Client: My target is a Winogradskyella protein containing a co-chaperone DjlA N-terminal domain. The site lies on its helices, and my binder is a nanobody.

Target sequence: MNSDTHLEFYRRLGHLFYAIAATDNGIKDEEFKILETLVYKDWLSENEDAKSILETFKHLQANEAEDSNTYFQHFVDFKRAHYALFNKTINSKILNTATAITTSFSGQNKSELILLAKLDIELKK

Starting nanobody: QLQLVESGGGLVQAGGSMRLSCAASRNERIFGVGWHRQAPGKQRELVAKIIAEVTIYADSVKGRFTISRDNTKNTVYLQMNSLKVEDTAVYYCAAILRAGFMQYWGQGTQVTVSS

Predicted complex (target, then binder):
């Protein structure tokens, strides 16, 4: 995998996690705390380029980008163009991270659960 | 349908300790668990949670509260030490089942901290 595609992989994960966190209540501090903790624990420990997940998330948040479907589709488009990057281990880690963000309990709603269901289906393709 | 039953609440003096328990009614795979609280006139807030093996605490309880999980008993605990009057609230247990699609809440247990 070339370095441009590798870095884009982490940027597209940032798009995905932003889309899930921002569905209908705005982004809460606890959702970012969960993402930050998981990125340090499970993603950055394997590759320092994973910091792009957090940088992309913050960039989208600062620009008040709130169209969850657009950023969810950005991830889906990238995944379908680069299937080889998405093995069972990576897909499980993506789903676990996405689910942990939506399980803040204080803001979880039907829209977040629908996006999680769509993600689960997409990762099995 | 999963049911969550909290226990262990009640009255305690400031500086004291209390342990809350949350038992699941079925032996189902639980992906995440947590405790939230709601004081009178305030919004419900996170206290502590375990999600995807990650433990998160609210800043207001760090160092004083400990969440733990006993998967063999399908039970989650909240150990609360050095309690303050400000910790007075109804405490709710919450759980997310596998894949995060189903969220369940308990009915809550009152914790009252007297000065």

Consultant: Every structure and binding effect here is a computed estimate, presumably reasonable but not measured. Numbering runs sequentially along each chain, without an antibody scheme.

Client: Consider Phe101Ile in CDR3. Does it raise, lower or preserve binding?

Consultant: It raises predicted binding and is carried forward. Phenylalanine rests against target Leu116, Ala117 and Asp120, while isoleucine has no consistent partner at this stage. Binder Lys62 also stops sitting near target Lys33, which may ease repulsion, but the local contacts don't explain the gain.

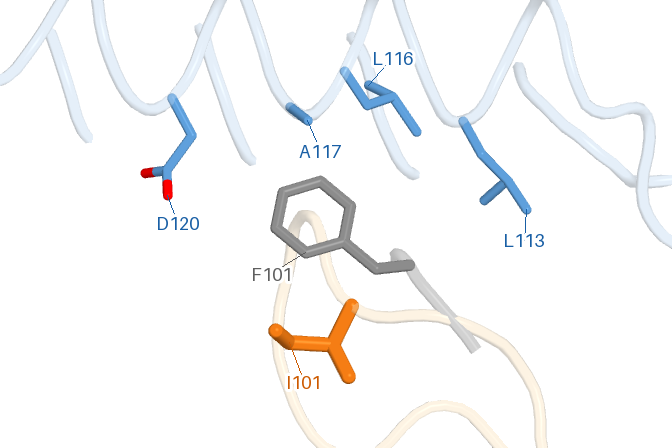
Phe101Ile, with the old side chain gray, the new one orange, and target Leu113, Leu116, Ala117 and Asp120 blue. These views use one predicted model apiece and draw its polar contacts as dashes; the text follows the consensus of the predictions, so the two can differ.

Client: Is binding worse or better with Ile51Thr in CDR2?

Consultant: Far worse, by prediction, so Ile51 stays. It touches target Ala100, and the mutant cannot be placed reliably. A hydroxyl probably suits that nonpolar spot poorly.

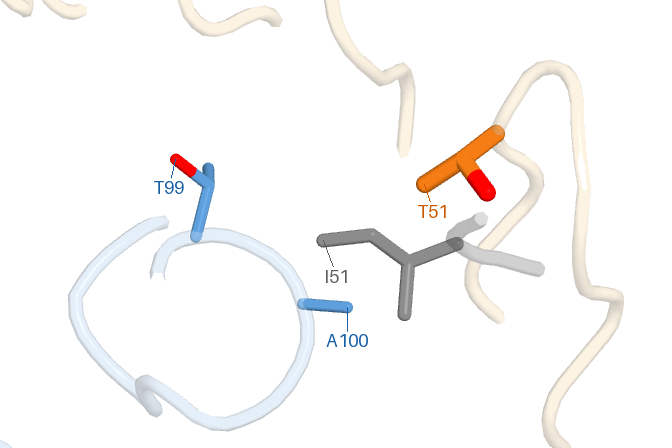
Ile51Thr beside target Thr99 and Ala100.

Client: Would ordering Val54Leu, in CDR2, give me a better binder?

Consultant: No, a worse one is predicted. Valine fits against target Thr37 and Leu38, whereas leucine leaves the binding geometry uncertain. The longer side chain may fit badly in this version of the loop.

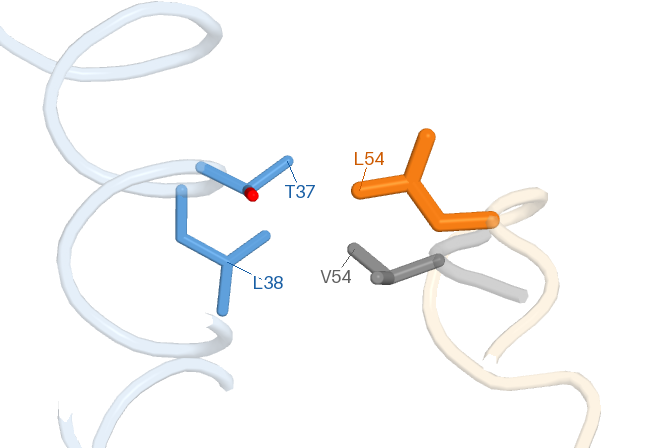
Val54Leu laid onto the earlier design's pose, with target Thr37 and Leu38.

Client: Does Met102Phe in CDR3 bind more strongly than the best design so far?

Consultant: No, modelled binding is about equal, and Met102 stays. Neither side chain keeps in contact with the target.

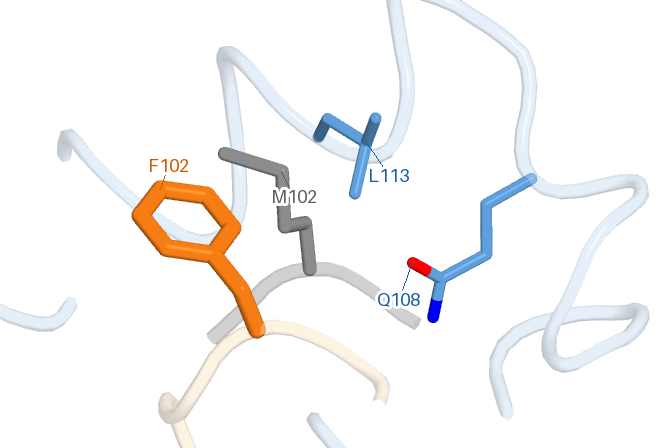
Met102Phe with target Gln108 and Leu113.

Client: Would Ala99Tyr in CDR3 compromise the binder's hold?

Consultant: Unlikely; the predicted hold hardly changes. Alanine touches target Leu95, while tyrosine reaches Ser92 and Asn96 instead. The trade appears even and is not adopted.

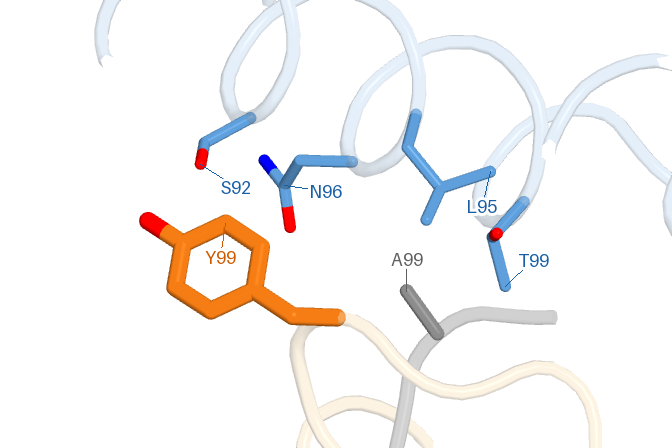
Ala99Tyr with target Ser92, Leu95, Asn96 and Thr99.

Client: Consider Phe31Asn, Ala52Gly and Gln103Asn together, one in each CDR. What happens to binding?

Consultant: Predicted binding falls sharply, and no dependable pose emerges. Beforehand, Phe31 meets target Asn96 and Thr99, Ala52 meets Leu38, and Gln103 grazes Gly107 and Gln108. Lost nonpolar packing is a plausible cause, but no single substitution can be blamed.

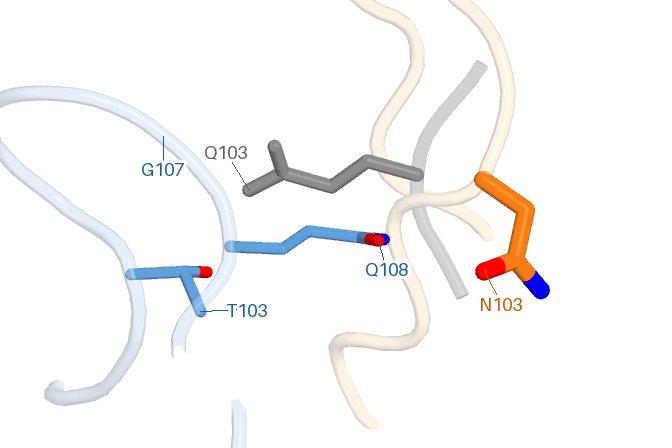
Gln103Asn laid onto the earlier design's pose, with target Thr103, Gly107 and Gln108.

Client: Is binding worse or better with Lys49Ser in CDR2?

Consultant: Worse, in the prediction. Lysine only brushes target Ile34, Ala100 and Thr102, yet with serine the nanobody's placement becomes uncertain. Such light contacts don't explain the loss.

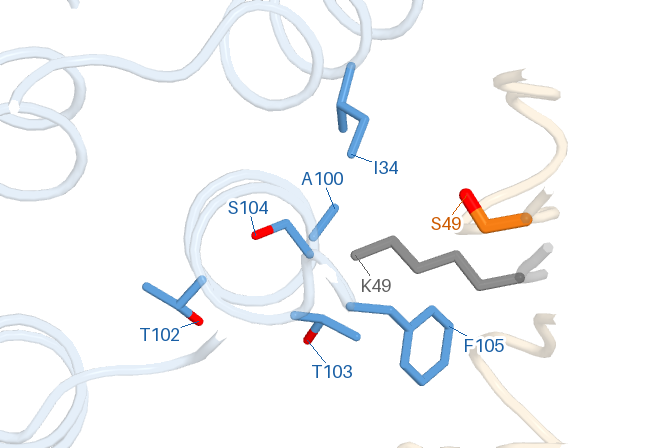
Lys49Ser with target residues including Ile34, Ala100 and Thr102.

Client: Would ordering Lys49Gln give me a better binder?

Consultant: No, a far worse one is expected, again without a reliable pose. Glutamine keeps much of lysine's reach but, like serine, is neutral, so the positive charge may matter. Lys49 stays.

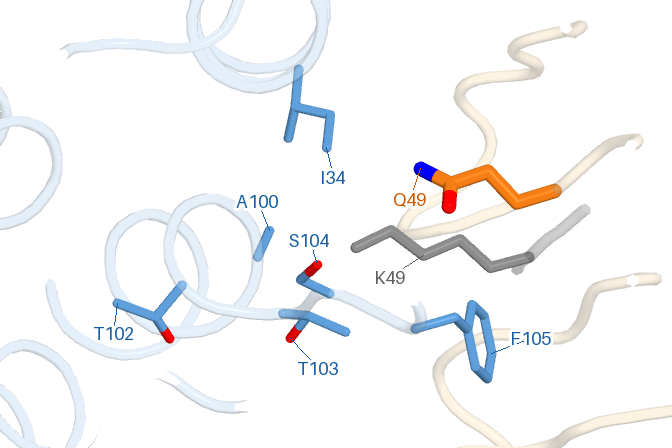
Lys49Gln with target residues including Ile34, Ala100 and Phe105.

Client: Does Ala99Gly bring stronger binding than the best design so far?

Consultant: Yes, computed binding strengthens, and the substitution is kept. Alanine's contact with target Leu95 gives way to a hydrogen bond from the glycine backbone to target Asn96, and binder Val54 picks up target Lys33. Glycine's flexibility may let the loop settle more favorably.

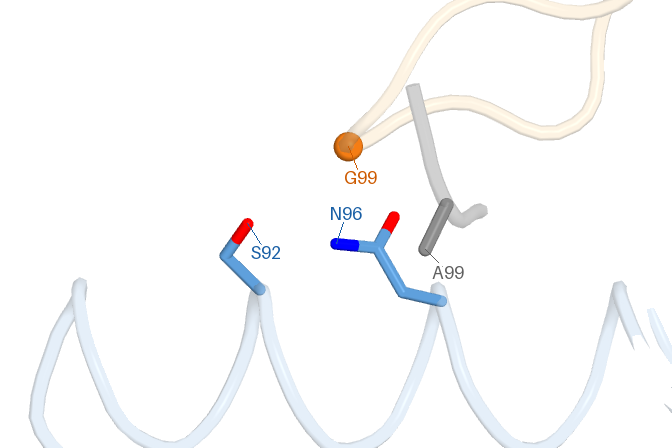
Ala99Gly, with the old binder laid onto the new pose, beside target Ser92 and Asn96.

Client: Would Phe31Leu in CDR1 compromise the hold?

Consultant: Unlikely; the hold is predicted to tighten, so Leu31 goes forward. It retains the ring's contacts with target Asn96 and Ala100 and adds Thr99. A smaller hydrophobic group may nestle better against this helix.

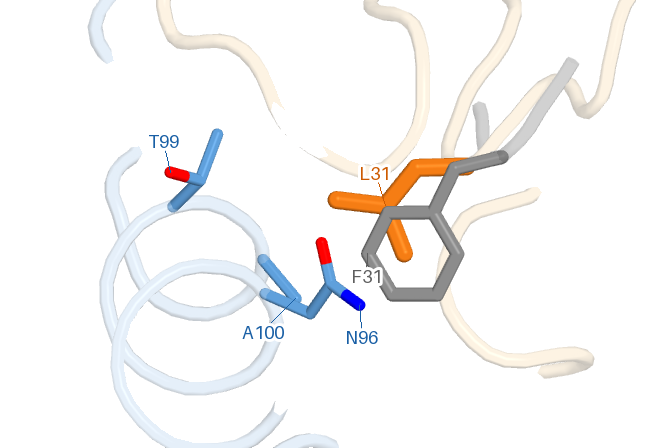
Phe31Leu with target Asn96, Thr99 and Ala100.

Client: Consider Ile51Val. Does it raise, lower or preserve binding?

Consultant: It preserves predicted binding. Both side chains touch target Ile34 and Ala100, so the extra carbon seems dispensable. Ile51 is retained.

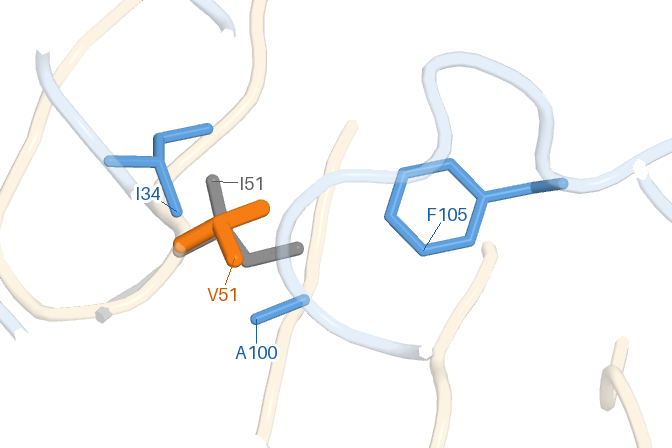
Ile51Val with target Ile34, Ala100 and Phe105.

Client: Is binding worse or better with Thr55Ile in CDR2?

Consultant: Neither; it is modelled as about the same, and Thr55 stays. Neither residue steadily engages the target. Binder His36 gains a hydrogen bond to the target's Ser106 backbone, and binder Lys49 a salt bridge to target Glu30, without evident benefit.

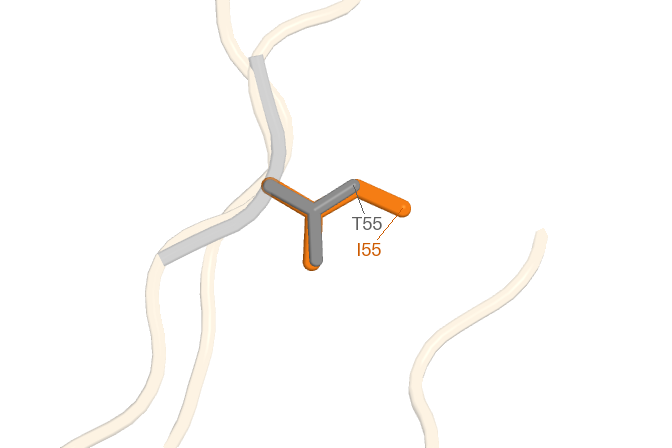
Thr55Ile, with no target residue close enough to draw.

Client: Would ordering Gly32Ile in CDR1, with Val54Leu and Ile56Phe in CDR2, give me a better binder?

Consultant: Yes, a far better one by prediction, and all three go forward. Ile32 reaches target Thr99 and Phe105, where glycine has no steady contact. Leu54 keeps target Lys33 and Ile34 but loses Thr37, while Phe56 keeps target Glu30 and adds Ile34.

Elsewhere, binder Leu46 gains target Phe105, and Lys49 pairs with Glu30. Binder Leu31, Gln103 and Trp105 lose their contacts with target Ala100, the Ser104 backbone and Phe105, respectively. Added hydrophobic coverage may outweigh those losses, but the credit belongs to the set. Val54Leu alone is unfavorable in the earlier design, so here it may either fit differently or be offset by the others.

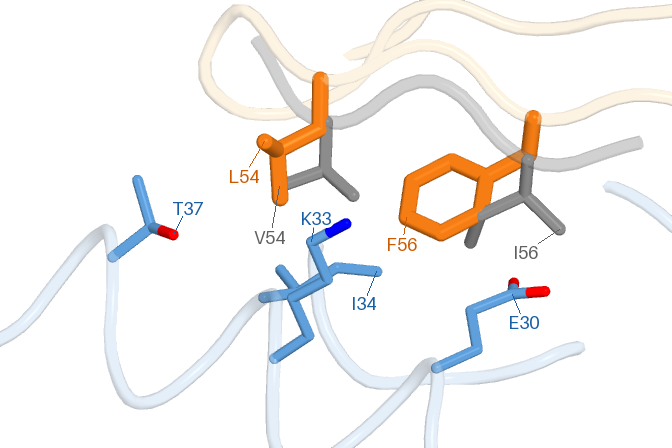
Val54Leu and Ile56Phe with target Glu30, Lys33, Ile34 and Thr37.

Client: Does Glu53Asp in CDR2 bring stronger binding?

Consultant: No, predicted binding matches the best design so far, and Glu53 stays. Either acid forms a salt bridge with target Lys41, suggesting some tolerance for length.

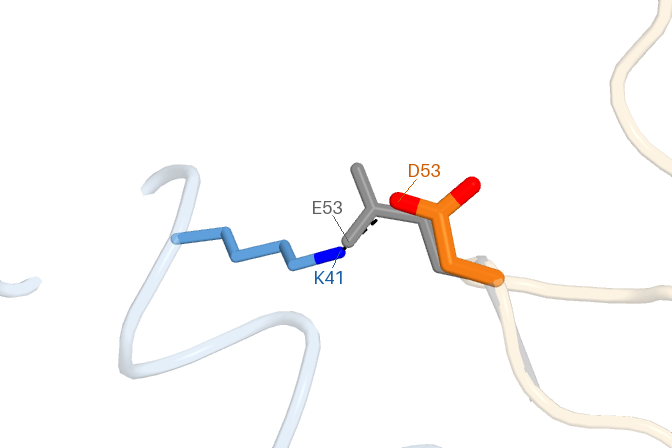
Glu53Asp beside target Lys41.

Client: Would Gly100Thr, Met102Leu and Gln103Ala together in CDR3 compromise the hold?

Consultant: Unlikely; the modelled hold stays similar, and the set is not adopted. Position 100 skims target Leu95 and Thr99 either way. Leu102 gains target Leu113, while Ala103 gives up glutamine's hydrogen bond to the target's Phe105 backbone and most of its packing there. These effects may cancel.

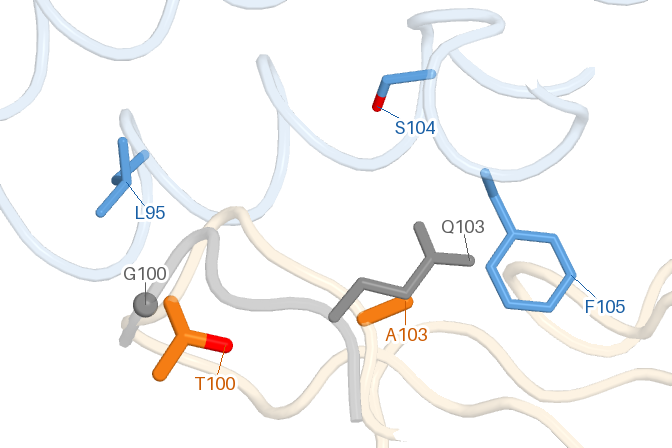
Gln103Ala and Gly100Thr with target Leu95, Ser104 and Phe105.

Client: Consider Phe56Asp. What does it do to binding?

Consultant: It lowers predicted binding. The ring lies against target Glu30 and Ile34, whereas aspartate touches Phe105 and puts a negative charge near Glu30, probably causing repulsion. Binder Ile32 and His36 also lose target Phe105, and their neighbors rearrange: Ile32 meets target Ala100 and Thr103, and Lys49 bonds to the Thr103 backbone. Phe56 stays.

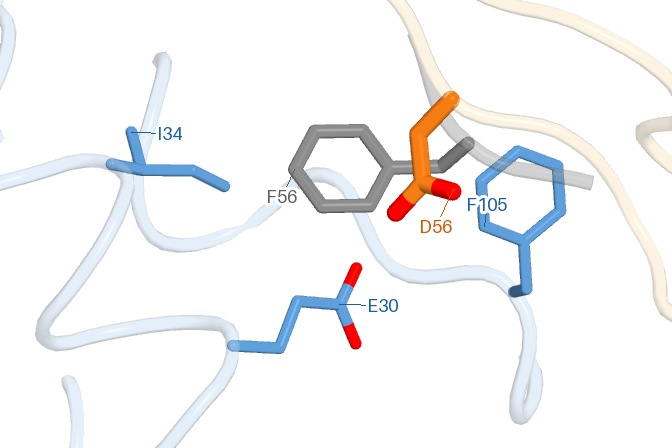
Phe56Asp with target Glu30, Ile34 and Phe105.

Client: Is binding worse or better with Ile51Thr in the present design?

Consultant: Far worse again, as modelled. Threonine keeps target Ile34 but loses Ala100, and binder Leu46 loses target Phe105 and Ser106. New contacts from Ile32 to target Ala100 and from Lys49 to the target's Thr102 backbone apparently don't compensate. Since similarly sized valine is tolerated, polarity is the likely problem.

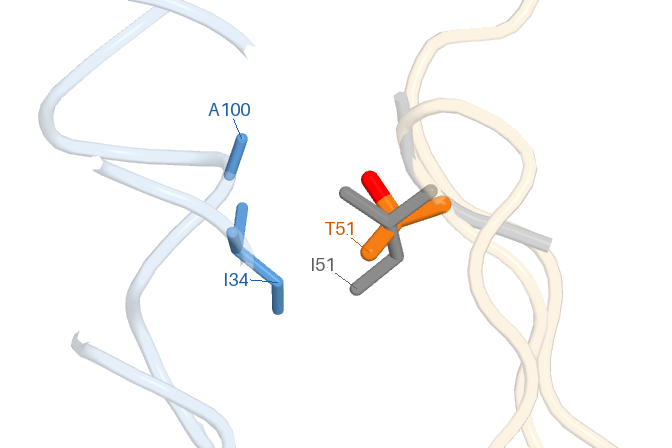
Ile51Thr with target Ile34 and Ala100.

Client: Which design is best overall?

Consultant: The one combining Phe31Leu, Gly32Ile, Val54Leu, Ile56Phe, Ala99Gly and Phe101Ile. It is predicted to bind far better than the start, with a confidently modelled interface.

Final nanobody: QLQLVESGGGLVQAGGSMRLSCAASRNERILIVGWHRQAPGKQRELVAKIIAELTFYADSVKGRFTISRDNTKNTVYLQMNSLKVEDTAVYYCAAILRGGIMQYWGQGTQVTVSS

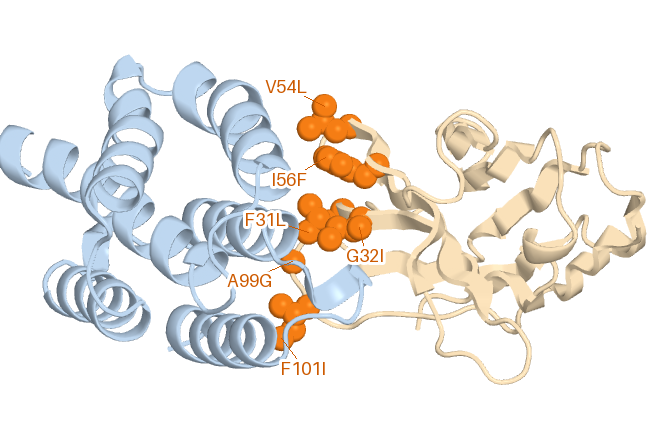
The final complex, with the target pale blue, the binder pale orange, and side chains that differ from the start as orange spheres.

Client: What does this target want from a binder?

Consultant: The predictions favor hydrophobic coverage of target Phe105, Ile34 and the helix bearing Thr99 and Ala100. Binder Ile32, Leu46, Ala94 and Ile96 surround Phe105, while His36 and Gln103 hydrogen-bond to its backbone. Target Ile34 is covered by binder position 51, which suits isoleucine or valine, and by Leu54 and Phe56, favored as a set with Ile32.

Along the other helix, they favor leucine over phenylalanine at binder position 31, glycine at 99, and isoleucine at 101, which in the final model touches target Leu95, Leu116 and Ala117. Complementary charges accompany this packing: binder Lys49 with target Glu30, and either acid at 53 with target Lys41.

They disfavor polar threonine at 51, serine or glutamine at 49, aspartate at 56, and trimming 31, 52 and 103 together. The hydrophobic substitutions tried at 55 and 102 offer no predicted gain.